# Single-residue edits to a nanobody designed against tRNA 2-thiouridine synthesizing protein B

The starting design was a 126-residue nanobody (VHH), modelled against a largely acidic patch of tRNA 2-thiouridine synthesizing protein B from Neptunomonas. All structures and binding outcomes reported here were predicted, not measured. Residues are numbered sequentially along each chain, not by an antibody scheme.

Target sequence: MTTLHTINKPPSNAALWHSCIAALLPGDTLLIIENGVYAATHTIIAQQLSTLEEIDISFLSADLQARGLILADNNKISAVDDQQFVELACQHSKTVSWF

Starting design: EVQLVESGGGLVQPGGSLRLSCAASGRTILTYVLAWYRQAPGKGRELVAGIIYYGRADYADSVKGRFTISRDNAKNTLYLQMNSLRPEDTAVYYCVARRARDPDDLNLDEELFDYWGQGTLVTVSS

The two are predicted to dock like this:
Amino acid sequence: MTTLHTINKPPSNAALWHSCIAALLPGDTLLIIENGVYAATHTIIAQQLSTLEEIDISFLSADLQARGLILADNNKISAVDDQQFVELACQHSKTVSWF
Amino acid sequence: EVQLVESGGGLVQPGGSLRLSCAASGRTILTYVLAWYRQAPGKGRELVAGIIYYGRADYADSVKGRFTISRDNAKNTLYLQMNSLRPEDTAVYYCVARRARDPDDLNLDEELFDYWGQGTLVTVSS
């Protein structure tokens, strides 16, 4: 049983990000959406995310494109489109939204 | 952290068919670009075919019309259907994966693939 987590606020909302990261369990996916995608340029959050074991981390591509953001090369982070988002939601037992 | 295991290789006569499978474990393949590479004896590795999430695929010219790459995301599995096999298709076939930093990027350059299976031998001979 695993959870898809979404987070839609930027890392400047430190309490929300801390709570979200603390809730991640092995096998979970973190999908970063809307203004959350500014995590792509936030060095401290990026380092923290890179240390997570057995967590899949993805950014919604449409939200990156809307903000002119490009993901750095990283073998632990992906960008996904809306169809992949839907399928990720179907592959997990539940979805939790952090807003 | 994705692990890839190929199967389905073997000996087949020219003109025959084989279907290779690549079972993935550890992570869903949903967010990966997947491909098949092959290496004939004494030669370098070469791309056979690659595929992204929603089925857009690209093929080496030497296999177009004969090979079909496909993926079953629910079974976490990549396939290569090989028809009209020729002696020059004899090689070790590798299942490979990389993360997609752009869901539309079908860049299949060898150095981009972080994850490689152990390979399965296909021999096309009389």

At one end of the site, binder R27 (CDR1) and R99 (CDR3) formed salt bridges with target D56, while binder R101 paired with target D73 and binder E1 with target K76. At the other, binder T28, L30 and Y53 met the target helix running from Q83 to Q91. Between these regions, binder T31, A100 and P103 lay along the target strand containing A79 and V80. Each variant carried one edit to the incumbent, the best design up to that point.

1. The predicted effect of R27Y, in CDR1, was negative, and the starting design remained the incumbent. The arginine had rested against target E54, hydrogen-bonded to its backbone and formed a salt bridge with target D56. The tyrosine variant could not be placed reliably, so its contacts were unknown. Losing a positive charge beside these acidic residues was a plausible cause.

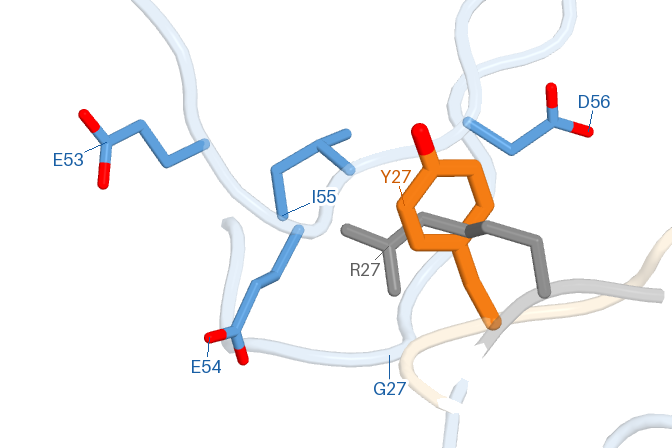
R27Y near target E54, I55 and D56, with the old side chain in gray, the new one in orange and target residues in blue. Dashes in these pictures mark polar contacts in a single prediction; only those that persist from model to model count as bonds in the text.

2. R98Y, in CDR3, was expected to enhance affinity greatly, and this variant became the incumbent. Neither residue made a steady target contact. Elsewhere, binder Y32 gained packing and a hydrogen bond with target D56, and binder N73 gained a backbone hydrogen bond to target Q91. The E1 salt bridge, the L30 backbone bond to target Q84 and the T31 contact with target V80 were lost. The benefit was probably indirect, arising from how the loops settled on the target.

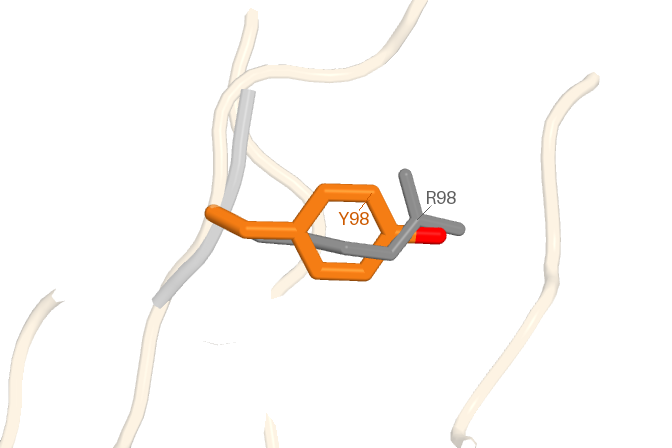
R98Y, with the old binder laid onto the new pose and no target residue near enough to draw.

3. Y98K was computed to be strongly unfavorable, so Y98 was kept. Lysine had no steady target partner either, but the interface partly reverted: binder E1 and L30 recovered their earlier bonds, and Y32 left target D56. Binder Y53 also stopped packing against target E87. Both cationic residues thus fared far worse than tyrosine, suggesting that a neutral aromatic side chain here better supported the surrounding loops.

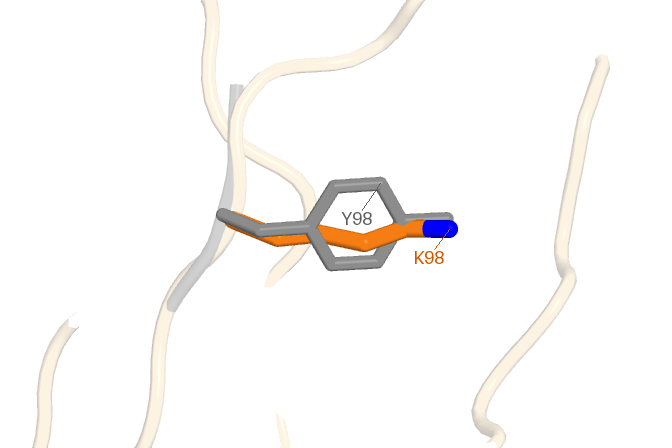
Y98K, with the old binder superimposed on the new pose and no target residue within drawing range.

4. R99N, in CDR3, was predicted to be severely damaging and was discarded. In the incumbent, R99 formed a salt bridge with target D56, lay against target S78, and hydrogen-bonded to target S58 and the backbone of I57 and K76. No dependable pose emerged for the variant. A short, neutral asparagine presumably could not span this network.

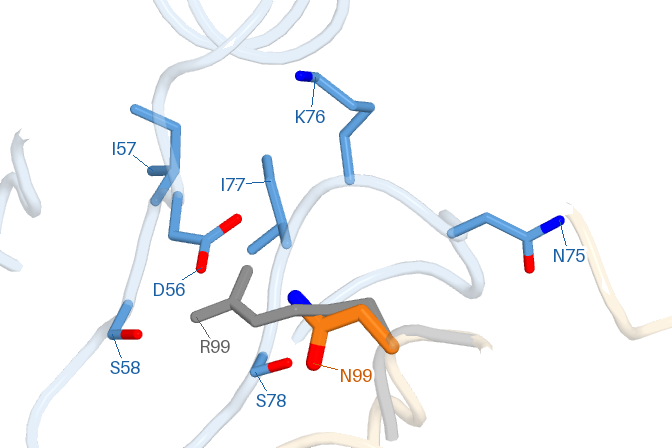
R99N laid onto the earlier design's pose, near target D56, I57, S58, K76 and S78.

5. The CDR3 edit P103Q was predicted to be tolerated, with no clear gain, and the incumbent stood. Proline had contacted target Q84, whereas glutamine lay against target D81, and binder R27 added packing with target D56. One modest contact appeared to substitute for another.

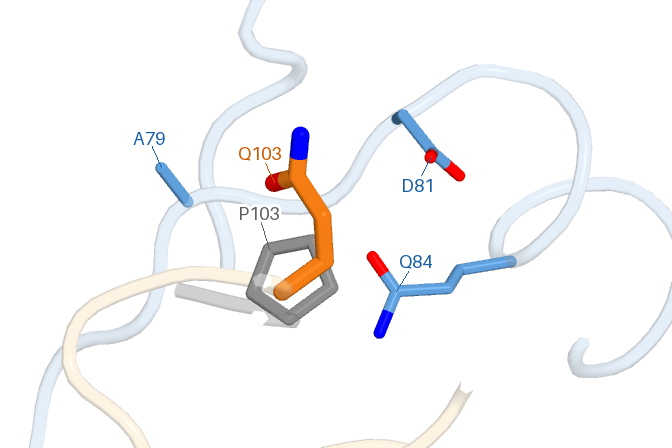
P103Q beside target A79, D81 and Q84.

6. For A100T, also in CDR3, the predicted effect was strongly negative, and alanine was retained. A100 had hydrogen-bonded to target S78 through its backbone. The variant's position on the target was uncertain, so contacts could not explain the result. The larger, β-branched threonine may have disturbed the loop between binder R99 and R101.

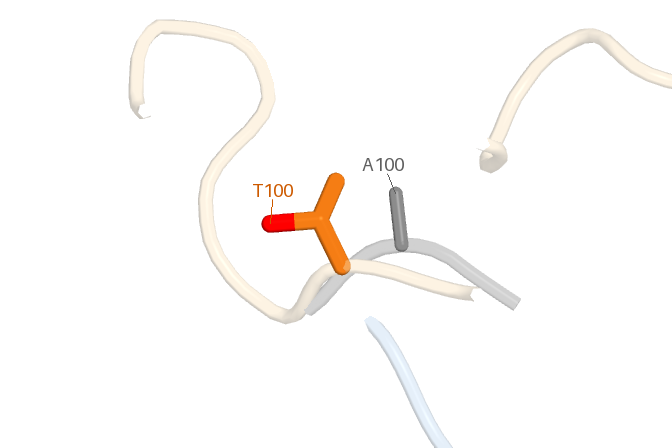
A100T, with no target residue close enough to be shown.

7. Y54Q, in CDR2, was expected to reduce affinity and was not adopted. The tyrosine had hydrogen-bonded to target D81 and packed against target D81 and Q83, while glutamine only grazed D81. Binder L30 and Y53 gained contacts with the target helix, and P103 lost its own. Glutamine, although polar, apparently lacked the reach of the tyrosine ring and hydroxyl.

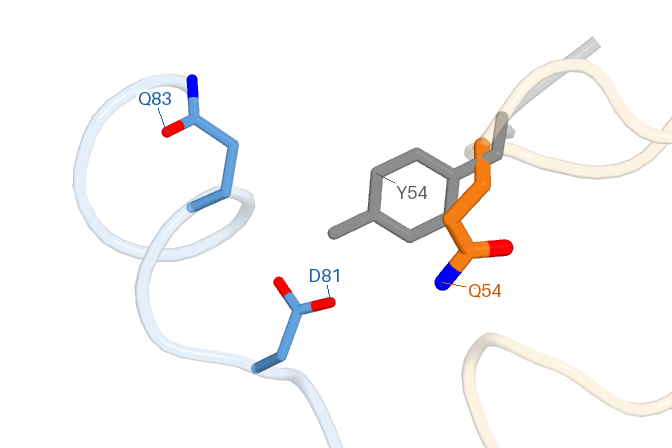
Y54Q next to target D81 and Q83.

8. L30I, in CDR1, was predicted to be advantageous and joined R98Y in the incumbent. Leucine had packed against target E87, L88 and Q91. Isoleucine kept these contacts and added both packing and a backbone hydrogen bond with target Q84, while binder R27 settled against target D56. The two side chains are equal in size, so the gain probably reflected a better match of shape to the helix surface.

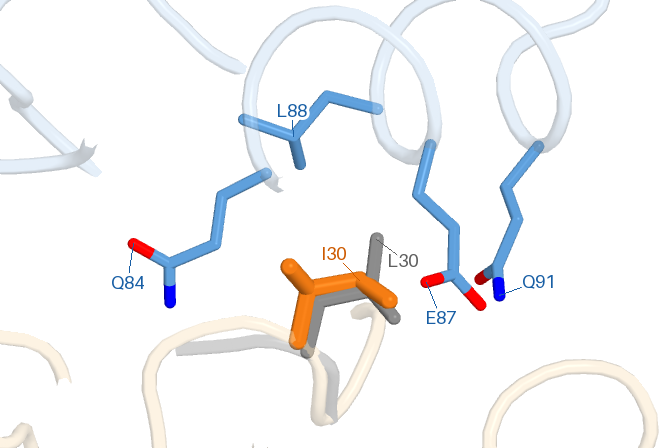
L30I against target Q84, E87, L88 and Q91.

9. D109E, in CDR3, was computed to be neutral and was not carried forward. Neither acid engaged the target steadily, consistent with an extra methylene group mattering little here. Binder R27 lost its packing against target D56 at no evident cost.

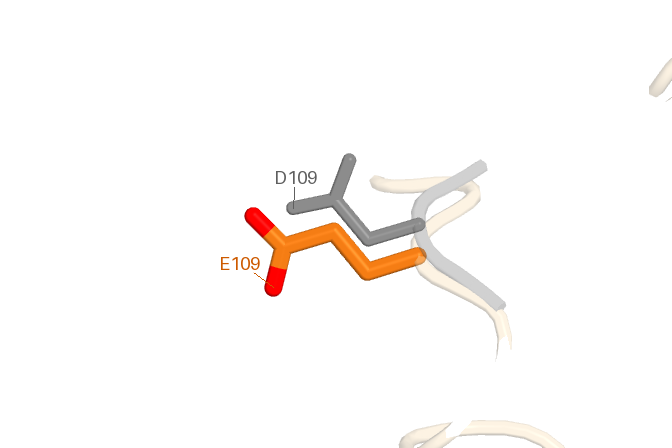
D109E, with no target residue near enough to appear.

10. The predicted effect of D104N, in CDR3, was negative, leaving the incumbent unchanged. Aspartate had made no steady target contact, and asparagine formed a hydrogen bond to target Q84. However, binder I30 lost its backbone bond to that same glutamine, and P103 no longer packed against it. The new bond may have displaced more useful interactions.

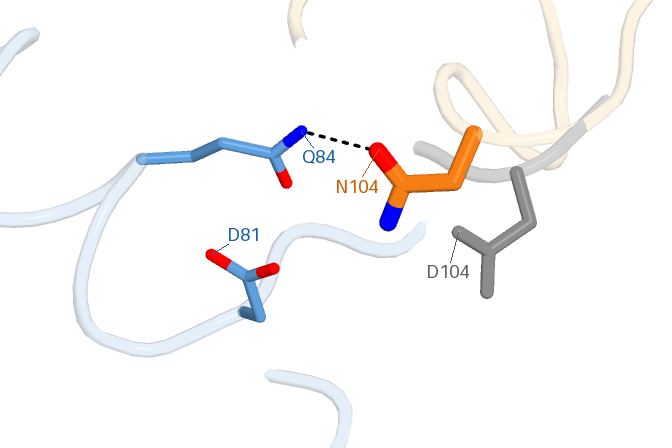
D104N near target D81 and Q84.

11. R99K was expected to reduce affinity sharply and was rejected. Lysine preserved the salt bridge with target D56, lay along target K76 to S78 and hydrogen-bonded to S78. It lacked arginine's bonds to target S58 and the backbone of I57 and K76. Target D56 also lost its salt bridge with binder R27 and its contacts with binder Y32. Charge alone therefore seemed insufficient without the guanidinium group, which can donate hydrogen bonds across a broad plane.

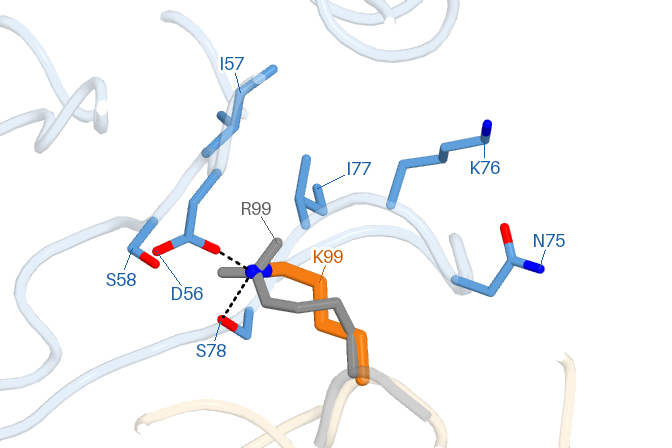
R99K among target D56, I57, S58, K76, I77 and S78.

12. I52N, in CDR2, was computed to be favorable and entered the incumbent alongside R98Y and L30I. Neither residue had a steady contact with the target. Nearby, binder Y54 stopped packing against target D81 and Q83 but kept its hydrogen bond to D81. These contacts did not explain the improvement.

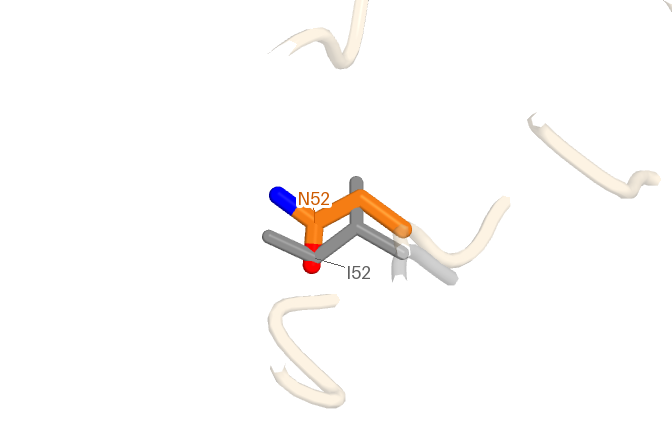
I52N, with no target residue lying close enough to draw.

13. P103H was predicted to be tolerated but no better, so proline stayed. Histidine exchanged the contact with target Q84 for packing and a hydrogen bond with target D81, and binder Y54 regained its packing against target D81 and Q83. Together with P103Q, this suggested a permissive position where added contacts brought little benefit.

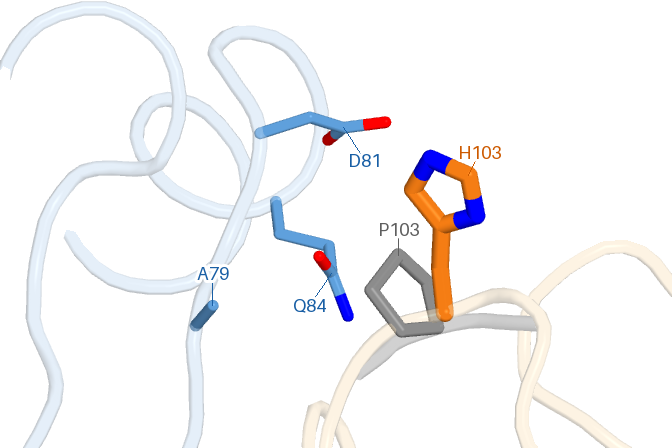
P103H alongside target A79, D81 and Q84.

14. R99L was computed to be highly unfavorable, and arginine was kept. Leucine rested against target K76, I77 and S78, but its nonpolar side chain could reproduce neither the salt bridge with target D56 nor arginine's hydrogen bonds. Binder A100 also lost its backbone bond to target S78. Hydrophobic contact appeared to be a poor replacement at this polar site.

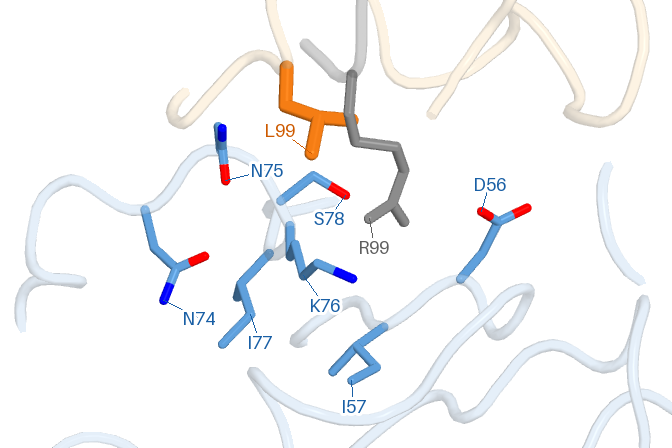
R99L near target D56, K76, I77 and S78.

15. I30N was predicted to be damaging and did not replace the incumbent. Asparagine hydrogen-bonded to target Q84 and E87 and still touched target L88, but it gave up the backbone bond to Q84 and the packing against E87 and Q91. This helix face seemed to reward a well-fitted nonpolar side chain more than additional polar bonds.

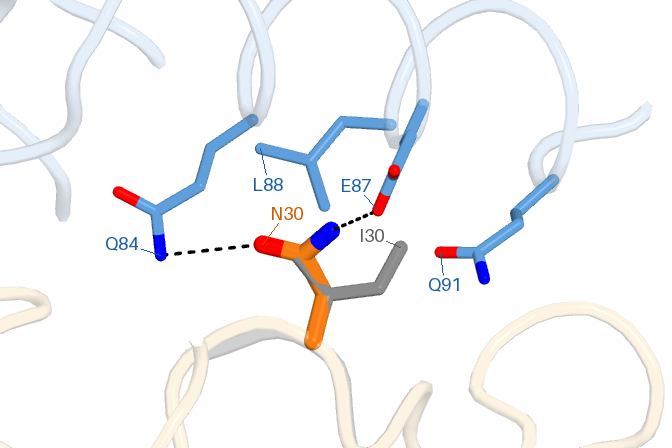
I30N facing target Q84, E87, L88 and Q91.

16. R27Q was expected to reduce affinity, so R27 was retained. Glutamine stayed against target E54 and hydrogen-bonded to the backbone of target I55, but the salt bridge with target D56 was gone. Binder Y32 also left D56, which bonded to binder T31 instead, and binder E1 switched from target E54 to K76. As with R27Y, the result pointed to the value of a positive charge here.

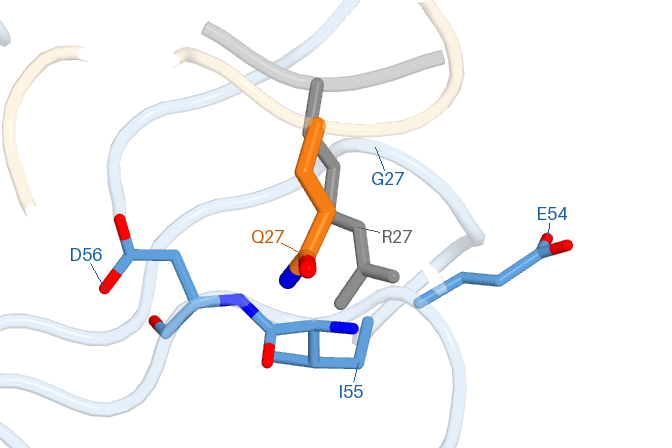
R27Q beside target E54, I55 and D56.

17. R99Q had a negative predicted effect and was not adopted. Glutamine packed against target D56 and S78 without arginine's salt bridge or hydrogen bonds, which probably accounted for the decline. The penalty was milder than those of asparagine, lysine and leucine against their respective incumbents, a difference the contacts did not explain.

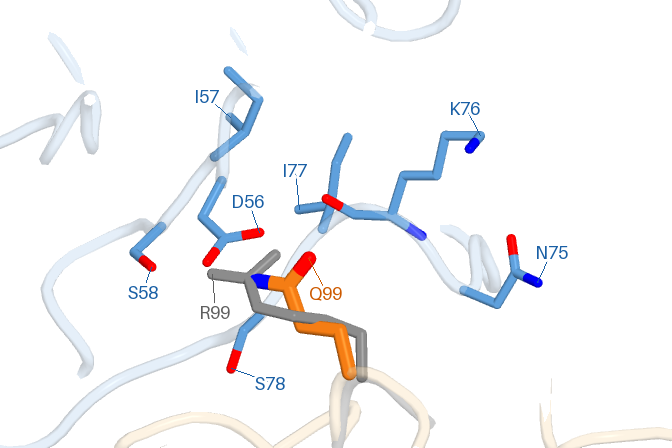
R99Q among target D56, I57, S58, K76 and S78.

The best design overall was variant 12, which combined L30I, I52N and R98Y. It was computed to be far more favorable than the starting design, and its interface was predicted with confidence.

Final design: EVQLVESGGGLVQPGGSLRLSCAASGRTIITYVLAWYRQAPGKGRELVAGINYYGRADYADSVKGRFTISRDNAKNTLYLQMNSLRPEDTAVYYCVAYRARDPDDLNLDEELFDYWGQGTLVTVSS

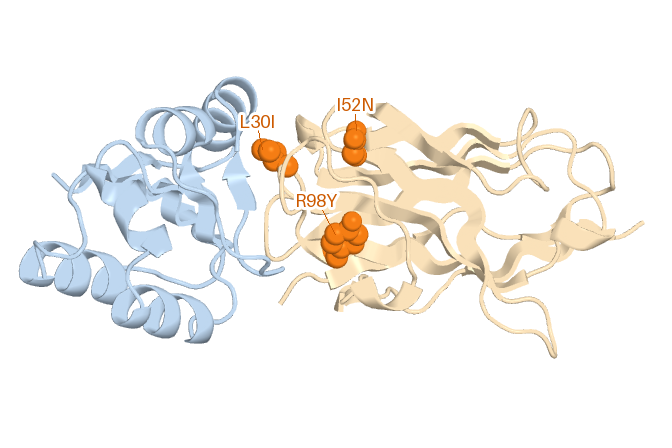
The whole final complex, with the target in pale blue, the binder in pale orange and the side chains changed by L30I, I52N and R98Y as orange spheres.

The predictions favored a binder that surrounded target D56 while covering the target helix from Q83 to Q91. Around D56, they called for arginine at binder position 99, supplying both charge and hydrogen bonds, and another arginine at 27, with Y32 alongside. On the helix, they preferred isoleucine at binder position 30 to leucine or asparagine. Tyrosine at 54 was favored for reaching target D81. Binder Y53 and R101 also carried contacts, to the helix and to target D73 respectively, but were never varied.

Away from direct contact, the predictions favored tyrosine at binder position 98, the largest single gain, and asparagine at 52. Positions 103 and 109 accepted the substitutions tried. The changes to avoid in the binder, by these predictions, were replacing R27 or R99 (even R99 with lysine), placing a positive charge at 98, enlarging A100 to threonine, and introducing asparagine at 30 or 104 or glutamine at 54.